# Changing a nanobody against a predicted metal-binding protein from Acidaminococcaceae

Target sequence: MKKVAIIRCLDVSMRCVGASCMKSFNNRTVKFERYGDEKLELFAGLTCNGCGKTVENDEGLKKKLDRLAEEPVDVVHFSSCTNKKDKENPELKKRCPWVEKMKDYLEGKGVEVVYGTHH

Starting nanobody, numbered sequentially along the chain: QVQLVESGGGLVQAGGSLRLSCVVSGSISNILYMGWYRQAPGKQRELVAAINTEGYTLYVDSVKGRFTISKDNAKKTVYLQMNSLKPEDTADYFCNLVEADYELYEVWGQGTQVTVSS

The two are predicted to dock like this:
Amino acid sequence: MKKVAIIRCLDVSMRCVGASCMKSFNNRTVKFERYGDEKLELFAGLTCNGCGKTVENDEGLKKKLDRLAEEPVDVVHFSSCTNKKDKENPELKKRCPWVEKMKDYLEGKGVEVVYGTHH
Amino acid sequence: QVQLVESGGGLVQAGGSLRLSCVVSGSISNILYMGWYRQAPGKQRELVAAINTEGYTLYVDSVKGRFTISKDNAKKTVYLQMNSLKPEDTADYFCNLVEADYELYEVWGQGTQVTVSS
């Protein structure tokens, strides 16, 4: 059994309920197909603390990520909403640089990181 | 519509300095952060530095201590001060901004070339 957490973008979450992330988890679709029939527990759904916040400069974010590592959570998925789309060419996507800082921290603590949920 | 215009690129000898400017024009709302990226021939575009609305900054390790990102809100301008330039800093430099709407969107400038000769 694997414990999974999903991290979403704070600013997008102000108007998006995250339904597609939850549907993909529940139905084992898209980025959750990788688990096949393995038993999963959704341990947490959370957000970052806003652009510019890192584990070095935001105690709240550090507490949230430490809680995941101390459980431990086996895998963290960064929601597709953490990717940035090129406004003129929306199929081009790039990672949020603040998410990359969180990824490095989690991996340093032994937590696997996967980019994406429902795409 | 939002436009980003970079300036300040050019040819400079190793060890020298350049200051890039990026002026934002048009209607702007919900900007989360702005940044500088660079792309050398045959390489992918990579982040160099970013700055959010509160002044928090992020740098790629290869430029820490040499480059400084800053902003002037009154002029709607973001700067990249580039000191101790090296030939490996040679690239096209692009300004961007990221705004939140239904998703995260980024907008790019046209770029400015920086060439560092040995």

Every structure and binding outcome here comes from computation, with nothing measured.

## Asp101 to Gln, Glu103 to Asp, Glu106 to Asn

In the nanobody's CDR3, Asp101 makes a backbone hydrogen bond to target Arg15, while Glu103 and Glu106 form salt bridges with target Lys85 and Lys84.

The combination is predicted to be neutral, so the starting design remains the current lead. Asp103 keeps its bridge, but Gln101 loses its hydrogen bond and Asn106 gives up its charge pair. A new bridge from binder Glu54 to target Lys53 may help compensate.

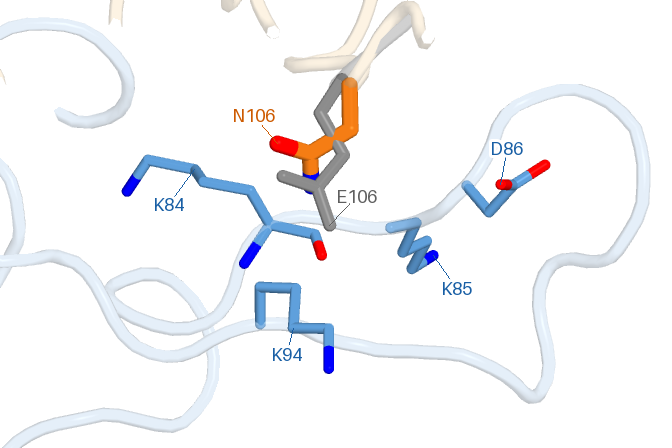
Glu106 to Asn near target Lys84, Lys85 and Asp86, with old side chains gray, new ones orange and target residues blue. Dashes in these pictures mark polar contacts in a single prediction; only those that persist from model to model count as bonds in the text.

## Tyr56 to Trp, Ala100 to Leu, Tyr105 to Trp

Tyr56 in CDR2 lies against target Gly52, Lys53 and Asn57. In CDR3, Ala100 grazes target Asp11 and Arg15, and Tyr105 rests on target Lys85.

The calculation favors this candidate, which becomes the current lead. Trp56 keeps the same partners, Leu100 meets Asp11 and Val12, and Trp105 extends to Lys87 and Pro90. Larger side chains probably bury more surface, though their individual contributions are unresolved.

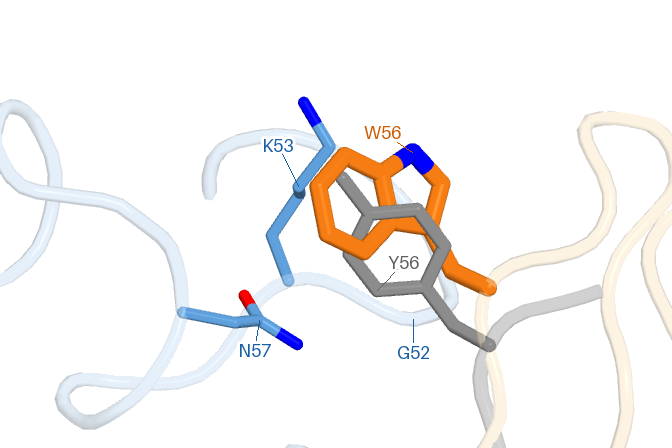
Tyr56 to Trp beside target Gly52, Lys53 and Asn57.

## Leu32 to Met, Leu100 to Ile, Leu104 to Arg

Leu32 in CDR1 touches target Asp11 and Cys51, and Leu100 touches Asp11 and Val12. Leu104 nestles among target Cys9, Val12, Thr82, Asn83 and Lys84, sharing a backbone hydrogen bond with Lys85.

These changes are predicted to be strongly deleterious, and no reliable complex emerges. Arginine's charge may suit the partly nonpolar pocket poorly.

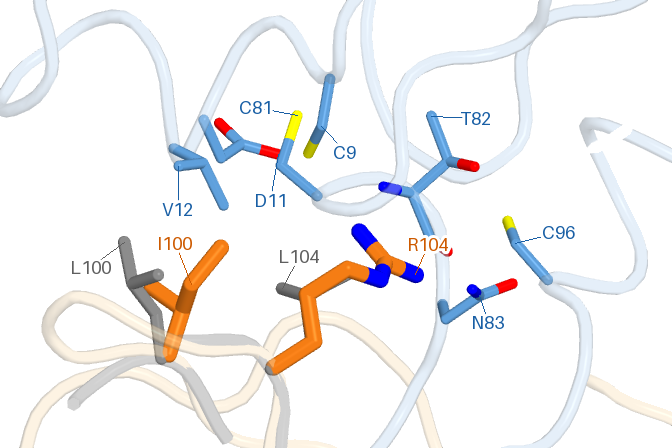
Leu104 to Arg and Leu100 to Ile near target Cys9, Asp11 and Val12.

## Tyr102 to His, Leu104 to Val

Tyr102 only brushes target Val12 and Arg15, while Leu104 occupies the pocket beside Cys9.

The pair is disfavored by the calculation. His102 stays peripheral. Val104 holds the backbone bond and the Lys84 contact but loses the rest of the pocket, suggesting that it is too short.

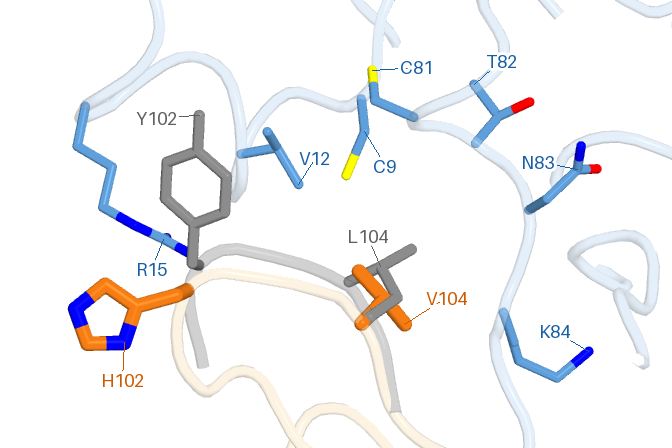
Leu104 to Val and Tyr102 to His near target Cys9, Val12 and Arg15.

## Leu32 to Ile, Asn52 to Tyr

Both original residues touch target Cys51, and Asn52, in CDR2, hydrogen-bonds to its backbone.

The predicted effect is strongly deleterious, with the binding position left uncertain. Tyrosine may be too bulky to replace the small amide, although Ile32 could also be responsible.

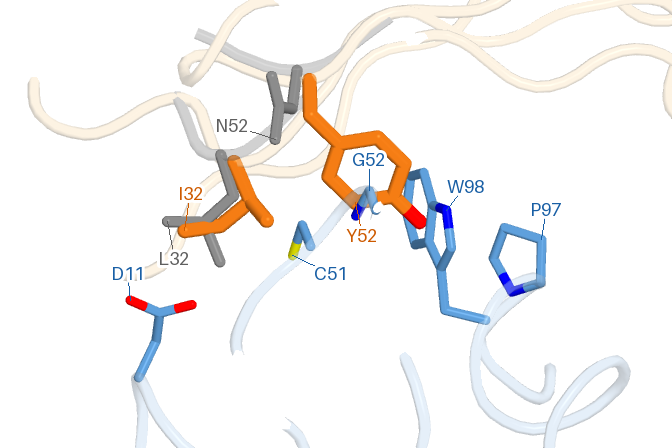
Asn52 to Tyr and Leu32 to Ile near target Asp11 and Cys51, overlaid on the earlier pose.

## Leu104 to Tyr

Here the leucine next to target Cys9 and Val12 is changed alone.

The calculation strongly disfavors it and finds no dependable binding mode. Together with the valine candidate, this suggests a pocket with a narrow size preference.

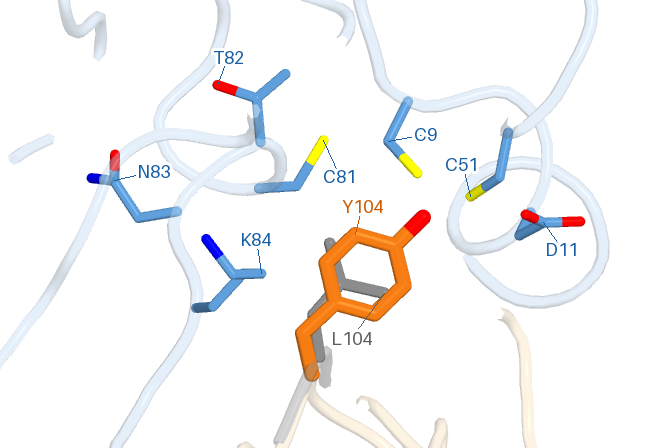
Leu104 to Tyr among target Cys9, Thr82, Asn83 and Lys84.

## Leu32 to His, Leu58 to Glu

Leu32 sits against target Asp11 and Cys51. Leu58 in CDR2 covers target Pro97, Trp98 and Lys101.

This candidate is predicted to be strongly deleterious and has no well-defined placement. Glutamate could in principle pair with Lys101, but both changes remove nonpolar surface, which may matter more.

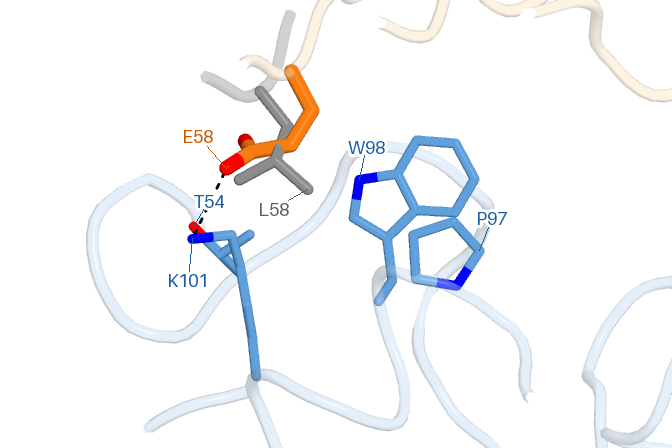
Leu58 to Glu near target Pro97, Trp98 and Lys101.

## Leu32 to Asn, Tyr33 to Met

These CDR1 neighbors share target Cys51, and Tyr33 also contacts Pro97 and Trp98.

Changing both is heavily disfavored by the calculation, which cannot settle on a complex. Losing either the leucine's hydrophobic surface or the flat ring could explain it.

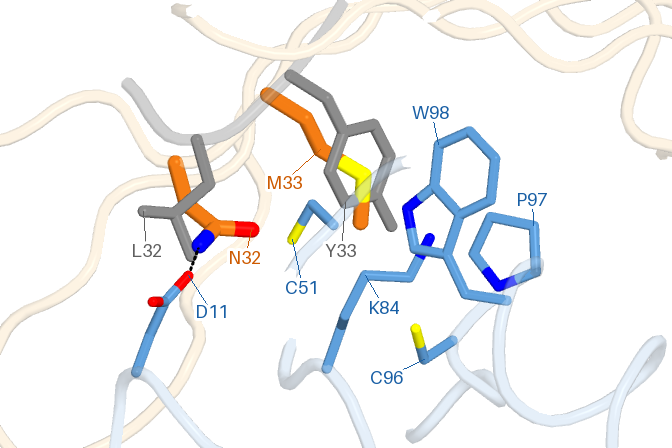
Tyr33 to Met and Leu32 to Asn near target Cys51, Pro97 and Trp98.

## Glu99 to Asp, Leu104 to Ile

Glu99 forms a salt bridge with target Lys87, and Leu104 fills the Cys9 pocket.

Though conservative, the changes are predicted to be strongly deleterious, leaving no trustworthy model. Aspartate may fall short of the lysine, or isoleucine's earlier branch may fit the pocket badly.

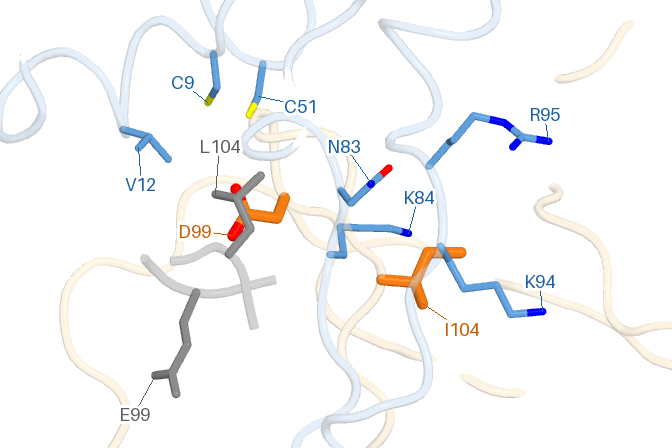
Leu104 to Ile and Glu99 to Asp with target Cys9, Val12 and Lys84, overlaid on the earlier pose.

## Tyr33 to Phe, Val107 to Thr

Tyr33 lies against target Cys51, Pro97 and Trp98. Val107, in CDR3, touches target Lys87.

The pair is predicted to be beneficial, and both changes enter the current lead. Phe33 keeps the same partners, while Thr107 hardly reaches Lys87. Dropping the hydroxyl may suit this nonpolar patch, but the contacts do not clearly explain the gain.

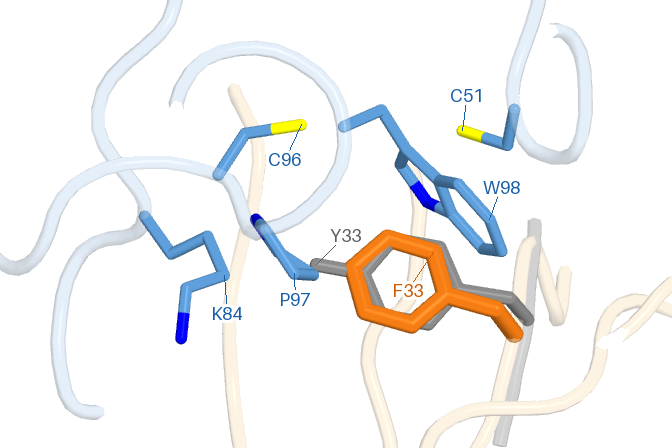
Tyr33 to Phe beside target Cys51, Pro97 and Trp98.

## Leu32 to Phe, Phe33 to Ile, Leu104 to Lys

Leu32 and Phe33 both touch target Cys51, and Leu104 contacts target Cys9, Val12, Asn83 and Lys84.

The calculation strongly disfavors the trio and gives no credible arrangement. Placing a lysine beside target Lys84 is one possible cause, and reshaping CDR1 is another.

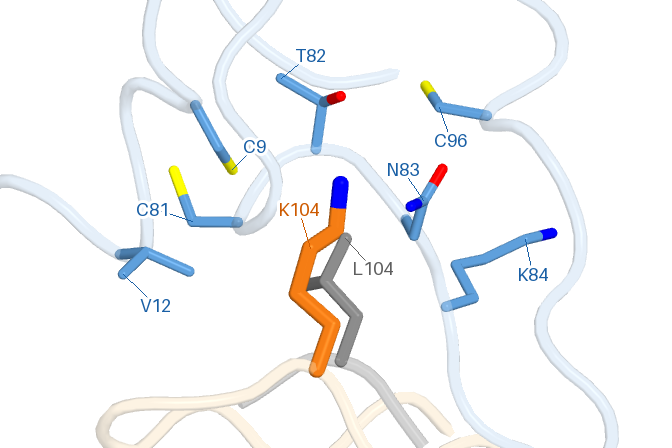
Leu104 to Lys near target Cys9, Val12 and Lys84.

## Leu32 to Gly, Trp105 to Tyr

Leu32 contacts target Asp11 and Cys51, while Trp105 spans target Lys85, Lys87 and Pro90.

The predicted effect is deleterious. Gly32 only skims Cys51, and Tyr105 retains just Lys85. Binder Asp101 bonds to target Arg15 as it did at the start, apparently without offsetting the lost packing.

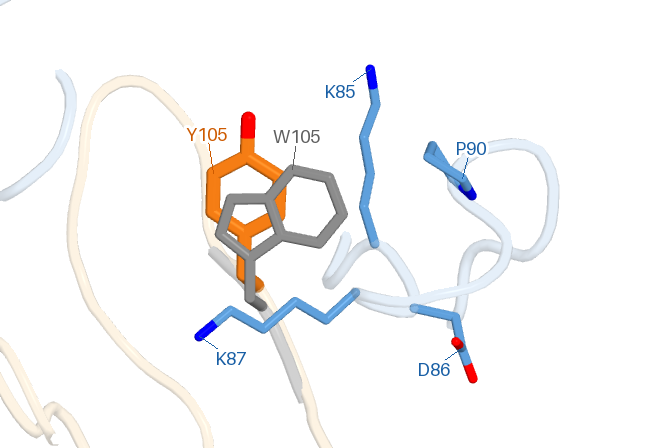
Trp105 to Tyr near target Lys85, Lys87 and Pro90.

## Leu32 to Tyr, Leu104 to Gly

These leucines meet the target at Asp11 and Cys51, and at the Cys9 pocket, respectively.

Replacing them is predicted to be strongly deleterious, and the nanobody cannot be placed reliably. Glycine would leave the pocket empty, while tyrosine may crowd Cys51.

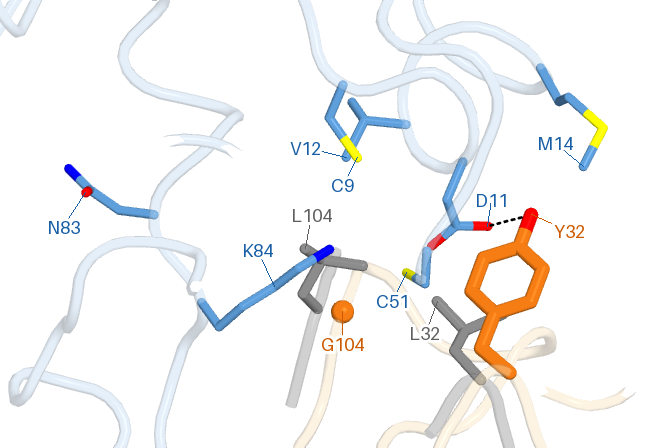
Leu104 to Gly and Leu32 to Tyr near target Cys9, Val12 and Cys51.

## Leu32 to Phe, Phe33 to Ile, Ala50 to Ser

Leu32 and Phe33 flank target Cys51. Phe33 and CDR2's Ala50 both touch target Trp98.

This candidate is sharply disfavored by the calculation, with no convincing complex. The same CDR1 pair fares badly even with Leu104 intact, which casts suspicion on it, though the serine hydroxyl may also hurt.

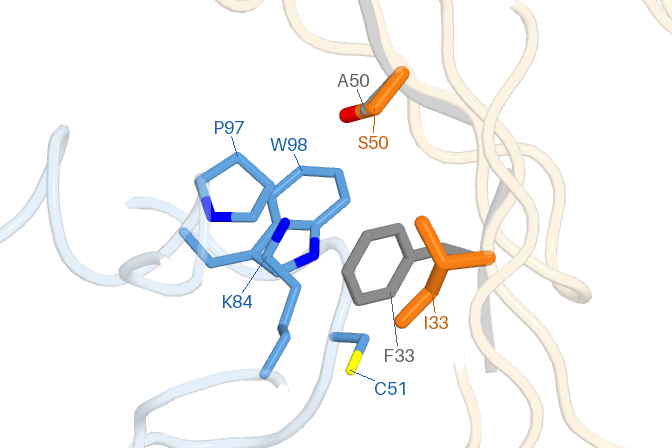
Phe33 to Ile and Ala50 to Ser near target Cys51 and Trp98, overlaid on the earlier pose.

## Phe33 to Tyr, Leu58 to Gly, Glu103 to Asp

Phe33 and Leu58 share target Pro97 and Trp98, and Glu103 pairs with target Lys85.

Together the changes are predicted to be strongly deleterious. Asp103 keeps the salt bridge, but Tyr33 retains only Cys51 and Gly58 makes no lasting contact. Since Tyr33 and Asp103 were tolerated earlier, glycine is the likeliest cause.

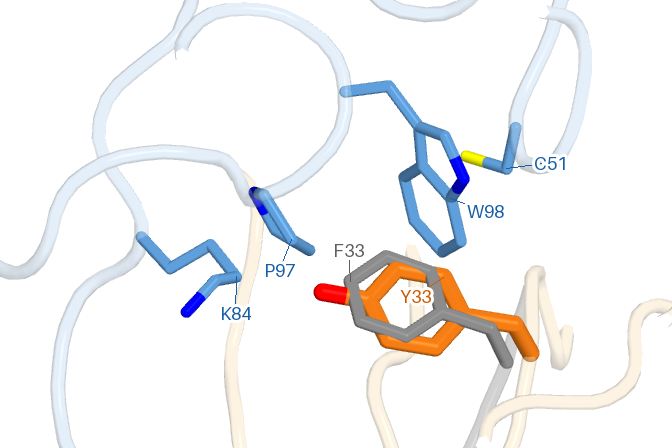
Phe33 to Tyr near target Cys51, Pro97 and Trp98.

## Leu58 to Trp

Leu58 rests on target Pro97, Trp98 and Lys101.

The calculation strongly favors this change, making it the current lead. Trp58 gives up Pro97 and lies against Trp98 and Lys101, where its broad ring probably suits both the aromatic neighbor and the long lysine chain. Binder Leu47 now reaches Trp98, Trp56 hydrogen-bonds to target Gly52's backbone, and binder Lys64 no longer sits near the like-charged Lys101.

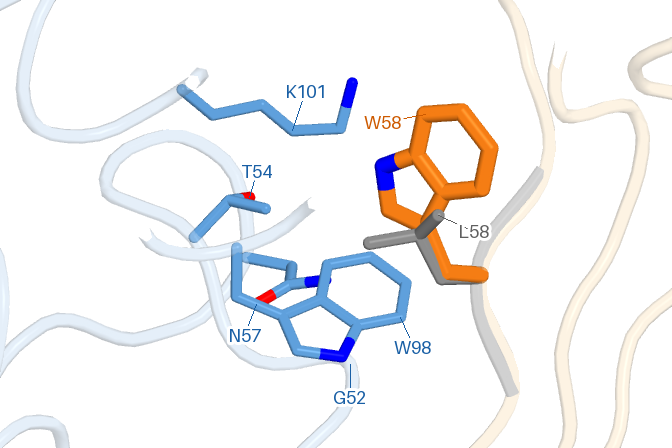
Leu58 to Trp near target Trp98 and Lys101, with the old binder overlaid on the new pose.

## Trp58 to Gln

Trp58 contacts target Trp98 and Lys101.

Glutamine is predicted to be strongly deleterious. It touches both residues, but the added Leu47 contact and Trp56 hydrogen bond disappear, and Lys64 again approaches Lys101. Simply reaching the patch seems insufficient without the large ring.

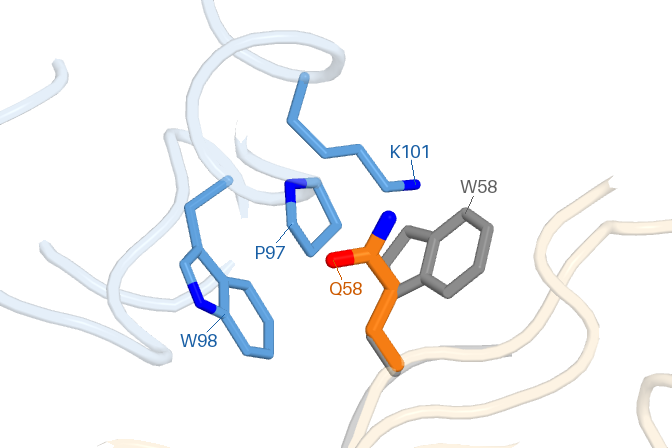
Trp58 to Gln near target Pro97, Trp98 and Lys101, with the old binder overlaid on the new pose.

## What the predictions favor

The best design overall carries Phe33, Trp56, Trp58, Leu100, Trp105 and Thr107. It has a confidently modelled interface and is predicted to bind far better than the start.

Final sequence: QVQLVESGGGLVQAGGSLRLSCVVSGSISNILFMGWYRQAPGKQRELVAAINTEGWTWYVDSVKGRFTISKDNAKKTVYLQMNSLKPEDTADYFCNLVELDYELWETWGQGTQVTVSS

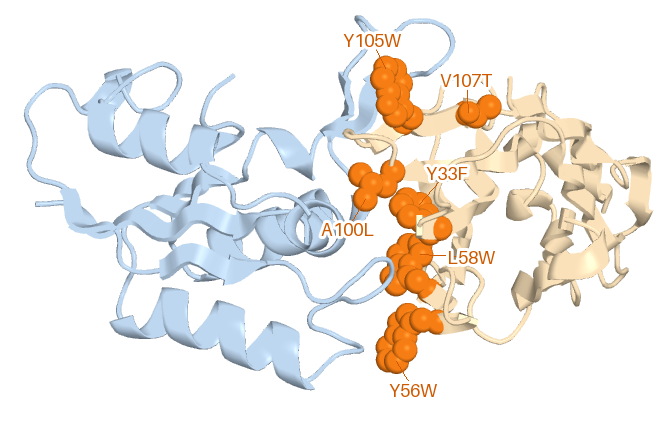
The final complex, with the target pale blue, the binder pale orange and changed side chains as orange spheres.

The predictions favor aromatic cover around target Trp98, above all tryptophan at binder position 58, supported by Phe33. They also favor leucine at 104 in the Cys9 pocket: every candidate replacing it fares worse. Leu32 and Asn52 look worth keeping beside target Cys51, although neither is changed alone.

Trp56, Leu100 and Trp105 are favored as a group for their broad packing. Along target Lys84, Lys85 and Lys87, the preferred design keeps backbone hydrogen bonds from Leu104 and Glu106 and salt bridges from Glu99, Glu103 and Glu106, though the last two positions show some tolerance.

The calculations argue against small or polar residues at 58, removing the ring at 33, and adding charge or altering size or branching at 104.